Student: The target is a BrnT family toxin from Spirochaetota: MGRTIVSVDGCFEWDEEKAIANQKKHGIAFEKVLPVLLDPRKLEFHDAMHSDYEEWYITIGNASQRTVLLVIVCSTERDGRTRLISARLASRIEEGIYYGK

The starting nanobody, numbered sequentially like the target, is: EVQLVESGGRLVRTGGSLRLSCAASGRTDNIWLMGWFRQAPGKEREVVAAILVSTGRTWHADFVKGRFTISRDNAKNTVYLQMNSLKPEDTAVYYCAAEDVDEDPSTVKAYWGQGTQVTVSS

Predicted structure:
């Protein structure tokens, strides 16, 4: 477990070691997925209770402003901040849901 | 962990209808996405339709749009695929799939059923 990093605007936070591991595993920096939370087409799902008793949200959205880079972001809410847990590229089935008709 | 069992595949004539079922059992609390895939002999598995567990939002591949409909019964952890206007090119083994968000949310686990054969004769 590492230090908590807080975004410049103070609205987002994450664990430093989780961010490093996430980038190594998935090639995605947590700083780069913040645009997903502003994507007007994002889909946000409240994940049911986990064994650790934290409420999680899963968001599918576009992390790129000029092209399309669909990512899945897992997060929780903490005292007025959004805490990022993980981010990865969307699978083909998840991409289908995002574009759904 | 999670087991998926498909049923309902059989031989039908062109233009016919068929309903597939997929029952999920085991540790299903973290399943957030379910879907149907198919694989014809010598071809790659392709996605047919998907449904989000929490909202019921659905997606269908263009090649089945208007003919196939995915749906879900939350009380039974069961998804269905209603297939209408069947064509010989729909002949394939149909697989149910589920994705969960494990205790480590950076990890996605995909589960697959054993498949159910659908054969559409002319």
């Amino acid at each position: 477990m590492g230090r908590t990093i807080v975004s410049v605007d103070g609205c987002f936070e994450w664990d430093e070691e989780k961010a490093i591991a996430n980038q190594k595993k998935h090639g995605i920096a947590f700083e780069k997925v913040l645009p997903v939370l502003l994507d007007p087409r994002k889909l946000e799902f409240h994940d049911a209770m986990h064994s650790d008793y934290e409420e999680w949200y899963i968001t599918i959205g576009n992390a790129s402003q000029r092209t399309v880079l669909l990512v899945i972001v897992c997060s929780t809410e903490r005292d007025g901040r959004t805490r990022l847990i993980s981010a990865r590229l969307a699978s083909r089935i998840e991409e289908g849901i995002y574009y759904g008709k | 962990e999670v087991q998926l069992v498909e049923s309902g595949g059989r031989l039908v004539r062109t233009g016919g209808s068929l309903r597939l079922s997929c029952a999920a059992s085991g540790r299903t609390d973290n399943i957030w996405l379910m879907g149907w895939f198919r694989q014809a002999p010598g071809k790659e598995r392709e996605v047919v339709a998907a449904i989000l567990v929490s909202t019921g939002r659905t997606w269908h591949a263009d090649f089945v749009k208007g003919r196939f409909t995915i749906s879900r019964d939350n009380a039974k952890n069961t998804v269905y695929l209603q297939m209408n206007s069947l064509k010989p090119e729909d002949t394939a083994v149909y697989y149910c799939a589920a994705e969960d968000v494990d205790e480590d949310p950076s990890t996605v686990k995909a589960y697959w059923g054993q498949g159910t054969q659908v054969t559409v004769s002319s």

Tutor: All structures and binding effects here come from computational predictions of the complex, not from measurements.

Student: The first step is Leu33→Arg in the binder's CDR1, where leucine rests against the target's Ile93, Glu94 and Ile97. What happens?

Tutor: It underperforms the start in silico and is dropped. Arginine cannot be placed reliably, but a charge probably suits these helical isoleucines less than leucine does.

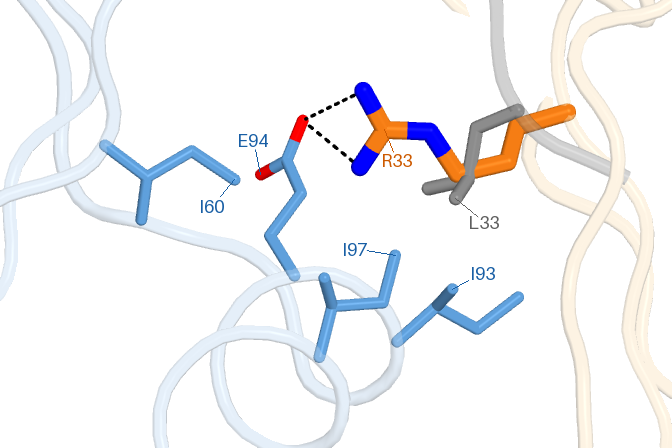
Leu33→Arg near target Ile93, Glu94 and Ile97, with the old side chain gray, the new one orange and target residues blue. Here and below, any dashes link polar atoms that lie close in one sampled model; some don't hold up in repeat predictions, and the text doesn't count them.

Student: What about Pro105→Tyr in CDR3? Proline touches the target's Trp56 and Cys74.

Tutor: Predicted affinity rises sharply, making this the best design so far. Tyrosine lies against target Asp47, Ile58 and Cys74, with hydrogen bonds to Asp47 and, through its backbone, Arg88. Binder Asp104 also gains contacts with target Ile85 and Ser86. A better seated loop seems to outweigh some losses elsewhere.

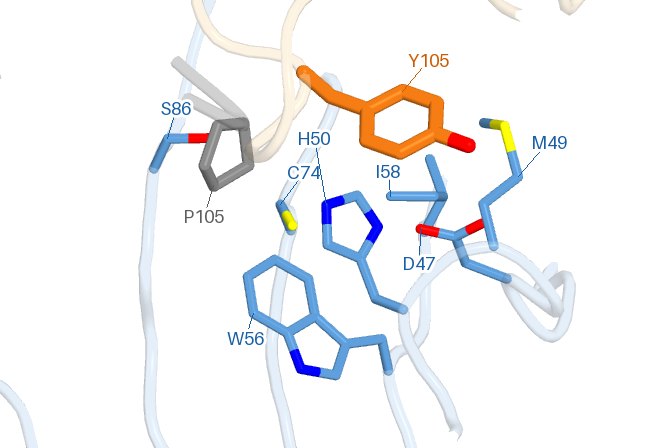
Pro105→Tyr among target Asp47, Trp56, Ile58 and Cys74.

Student: With Tyr105 kept, how does Leu33→Arg fare? Leucine still meets the same target residues.

Tutor: The modelled interface deteriorates badly, so leucine stays. Arginine's position is again uncertain, and lost hydrophobic packing is a plausible cause.

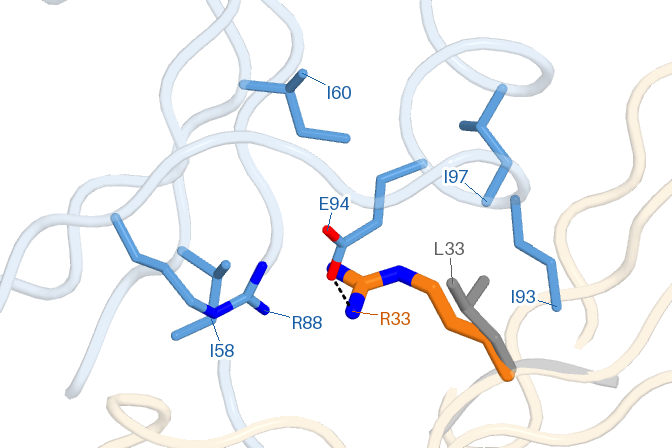
Leu33→Arg near target Arg88, Ile93, Glu94 and Ile97.

Student: And Tyr105→Val, replacing the ring that meets target Asp47, Ile58 and Cys74?

Tutor: That is expected to reduce affinity. Valine keeps Ile58 and the backbone bond to target Arg88, but appears too short to reach Asp47 or Cys74.

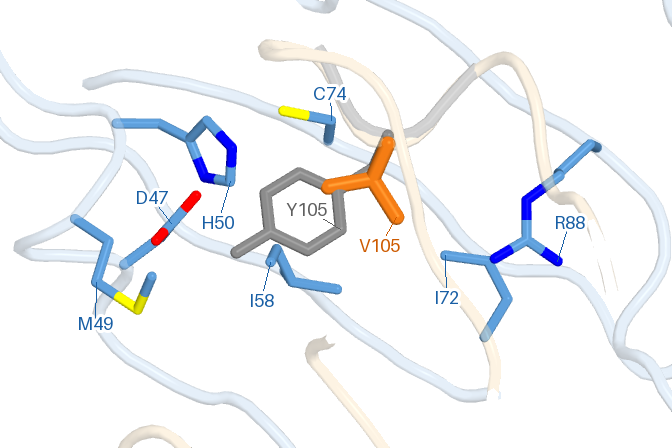
Tyr105→Val beside target Asp47, Ile58, Cys74 and Arg88.

Student: In CDR2, binder Leu52 now touches target Phe45. What does Leu52→Ser do?

Tutor: It is predicted to be harmless, but brings no gain and isn't kept. Serine also touches Phe45, suggesting that leucine's bulk adds little.

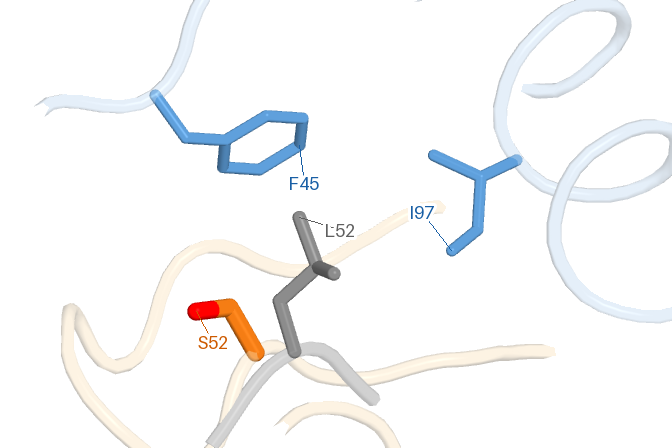
Leu52→Ser near target Phe45 and Ile97.

Student: What about Leu52→Arg, at that same contact with Phe45?

Tutor: It far outperforms the best design so far in silico and is carried forward. Arginine retains Phe45 and hydrogen-bonds to the backbone of target His46, probably helped by its long stem and polar tip. Elsewhere, binder Phe37 meets target Arg92, and binder His60 forms a backbone bond with target Lys101.

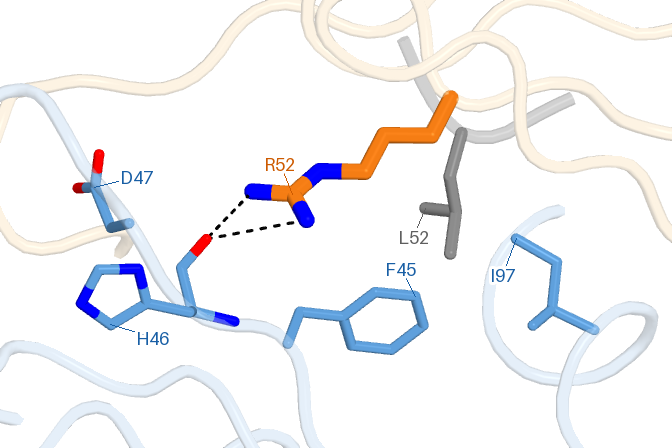
Leu52→Arg beside target Phe45, His46 and Asp47.

Student: Next is Tyr105→Trp. Tyrosine bonds to target Asp47 and Arg88 and covers Ile58 and Cys74.

Tutor: Predicted affinity falls steeply. Tryptophan keeps all those contacts, so they don't explain the result. The bond between binder His60 and target Lys101 disappears, perhaps because the larger ring shifts how the binder sits.

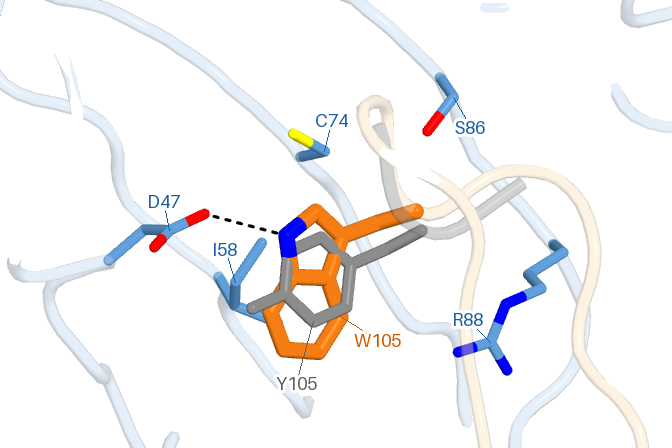
Tyr105→Trp among target Asp47, Ile58, Cys74 and Arg88.

Student: And Arg52→His, where arginine reaches target Phe45 and the His46 backbone?

Tutor: The substitution is predicted to be harmful. Histidine touches Phe45 but misses the backbone bond, as leucine and serine do, which points to that bond as arginine's advantage.

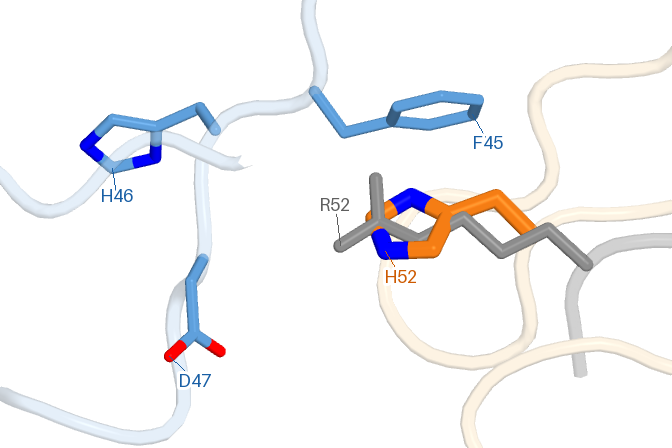
Arg52→His beside target Phe45, His46 and Asp47.

Student: Tyr105→Phe removes the hydroxyl from the side chain contacting target Asp47, Ile58 and Cys74. What follows?

Tutor: The modelled interface deteriorates. Phenylalanine holds Ile58 and the backbone bond to target Arg88, but loses Asp47 and Cys74. The hydroxyl may help position the ring.

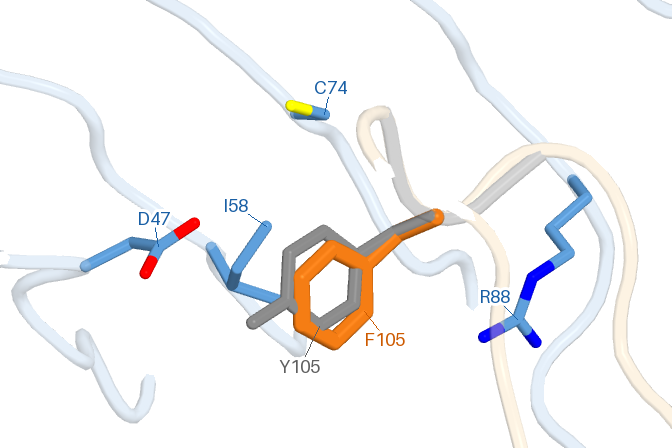
Tyr105→Phe among target Asp47, Ile58, Cys74 and Arg88.

Student: How about Leu33→Tyr? Leucine currently sits against target Ile93 and Ile97.

Tutor: It is expected to reduce affinity greatly. Tyrosine leaves both isoleucines and only grazes target Phe45, which loses contact with binder Arg52 and Trp59. The ring probably doesn't fit leucine's space and disturbs its neighbours.

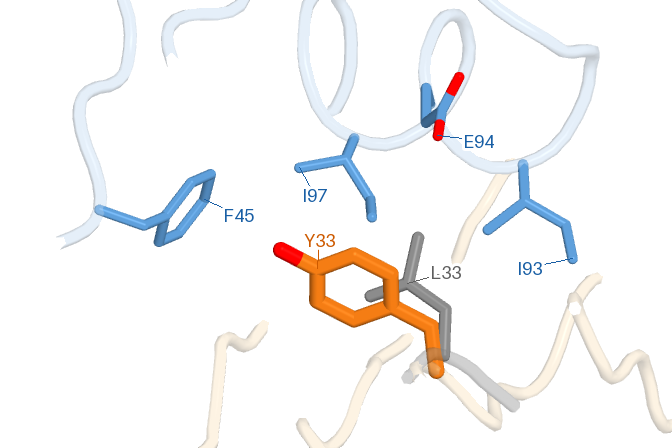
Leu33→Tyr near target Phe45, Ile93 and Ile97.

Student: The next step is Glu99→Asp in CDR3. Glutamate hydrogen-bonds to target Ser91 and touches Ile93 and the similarly charged Glu94.

Tutor: The modelled interface improves, and Asp99 joins Arg52 and Tyr105 in the best design so far. It keeps Ser91 and Ile93 and no longer presses against Glu94, though the charges remain close. Glu94 gains a hydrogen bond from binder Trp32 and contact with binder Leu33, so the shorter acid may relieve crowding.

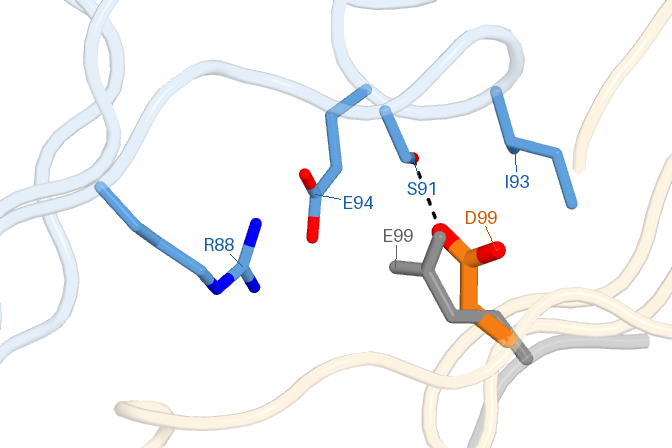
Glu99→Asp beside target Ser91, Ile93 and Glu94.

Student: What of Ser106→Asp in CDR3? Serine's backbone bonds to target His26.

Tutor: Predicted affinity is essentially unchanged, so serine stays. Aspartate keeps that bond and adds another to His26, a salt bridge with target Lys25 and contact with target Ser86. The cost of stripping water from its charge may cancel those gains.

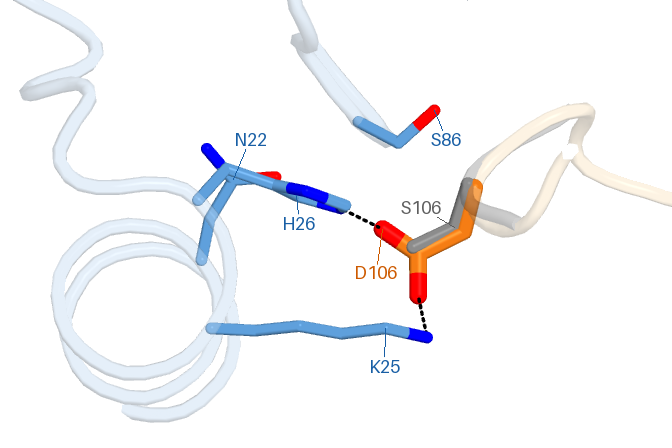
Ser106→Asp near target Lys25, His26 and Ser86.

Student: And Tyr105→Lys? Tyrosine still touches target Asp47, Ile58 and Cys74, though now without the hydrogen bond to Asp47.

Tutor: Lysine underperforms by a wide margin in silico. It forms a salt bridge with Asp47 and retains Ile58 and the backbone bond to target Arg88, but loses Cys74. Charge pairing apparently cannot replace the fit of tyrosine's ring.

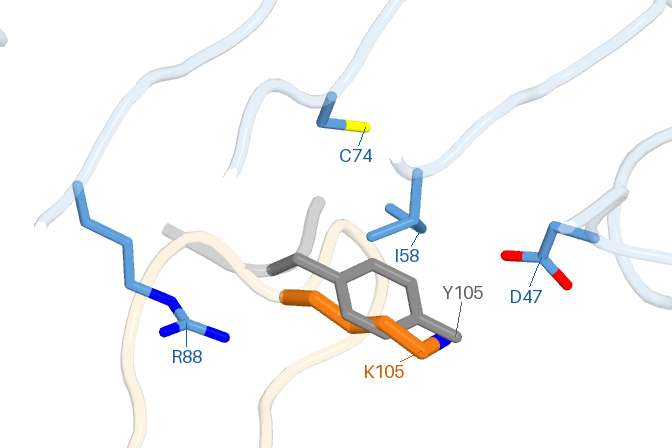
Tyr105→Lys among target Asp47, Ile58, Cys74 and Arg88.

Student: Binder Ala50, in CDR2, touches target Ile97. What does Ala50→Trp do?

Tutor: It is predicted to be very harmful. Tryptophan reaches target Ile93 as well as Ile97, so contacts alone don't account for this. There may be too little room against the helix.

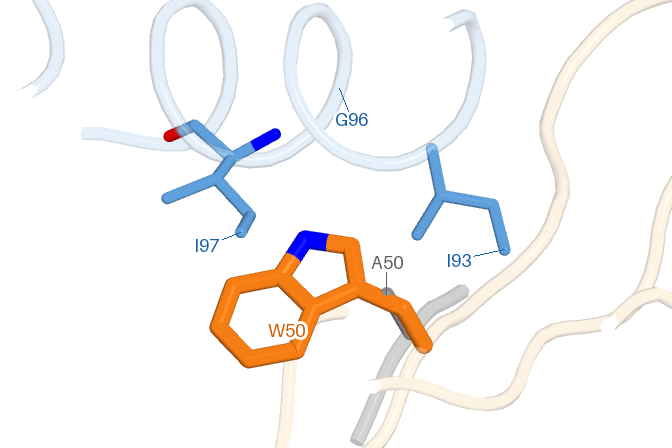
Ala50→Trp beside target Ile93, Gly96 and Ile97.

Student: How does Trp32→Arg fare in CDR1? Tryptophan lies against target Phe45, Ile58 and Glu94, and hydrogen-bonds to that glutamate.

Tutor: Predicted affinity falls. Arginine trades those partners for target Met49, probably because it cannot reproduce the ring's broad hydrophobic face.

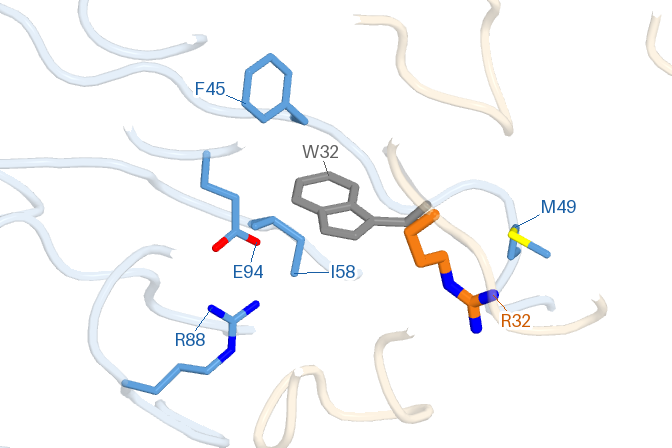
Trp32→Arg near target Phe45, Met49, Ile58 and Glu94.

Student: And Asp100→Arg in CDR3, where aspartate has no lasting contact with the target?

Tutor: It is predicted to be harmless but no help, and isn't kept. Arginine finds no stable partner either, which may be why reversing the charge matters so little.

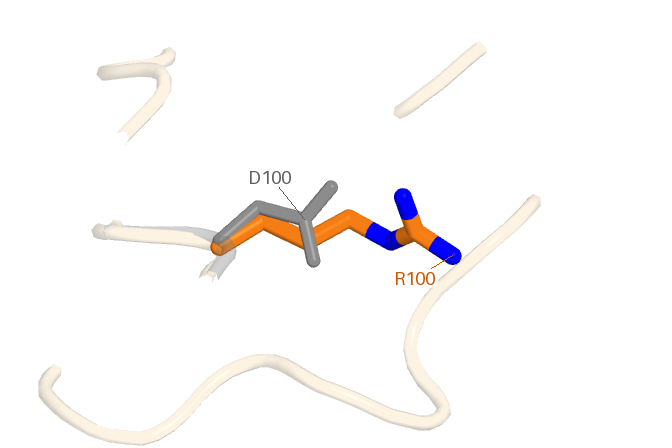
Asp100→Arg, with no target residue close enough to draw.

Student: Which design is best overall?

Tutor: The one combining Leu52→Arg, Glu99→Asp and Pro105→Tyr, which far outperforms the start in silico and has a confidently predicted interface: EVQLVESGGRLVRTGGSLRLSCAASGRTDNIWLMGWFRQAPGKEREVVAAIRVSTGRTWHADFVKGRFTISRDNAKNTVYLQMNSLKPEDTAVYYCAADDVDEDYSTVKAYWGQGTQVTVSS

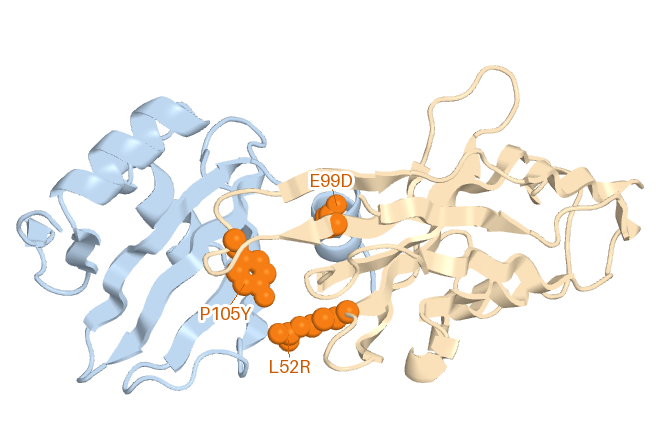
The whole final complex, with the target pale blue, the binder pale orange and side chains that differ from the start as orange spheres.

Student: So what does this target want from a binder?

Tutor: The predictions favor tyrosine at binder position 105, fitted against target Asp47, Ile58 and Cys74, and arginine at 52, reaching target Phe45 and the His46 backbone. Along the target helix bearing Ile93, Glu94 and Ile97, they favor a binder with leucine at 33, a small alanine at 50 and a short acid at 99, while tryptophan at 32 links that helix to target Phe45 and Ile58.

They argue against arginine at binder positions 32 or 33, tyrosine at 33, tryptophan at 50, and valine, phenylalanine, tryptophan or lysine in place of Tyr105. Positions 100 and 106 tolerate the substitutions tried, but an extra salt bridge or more contact does not by itself raise predicted affinity.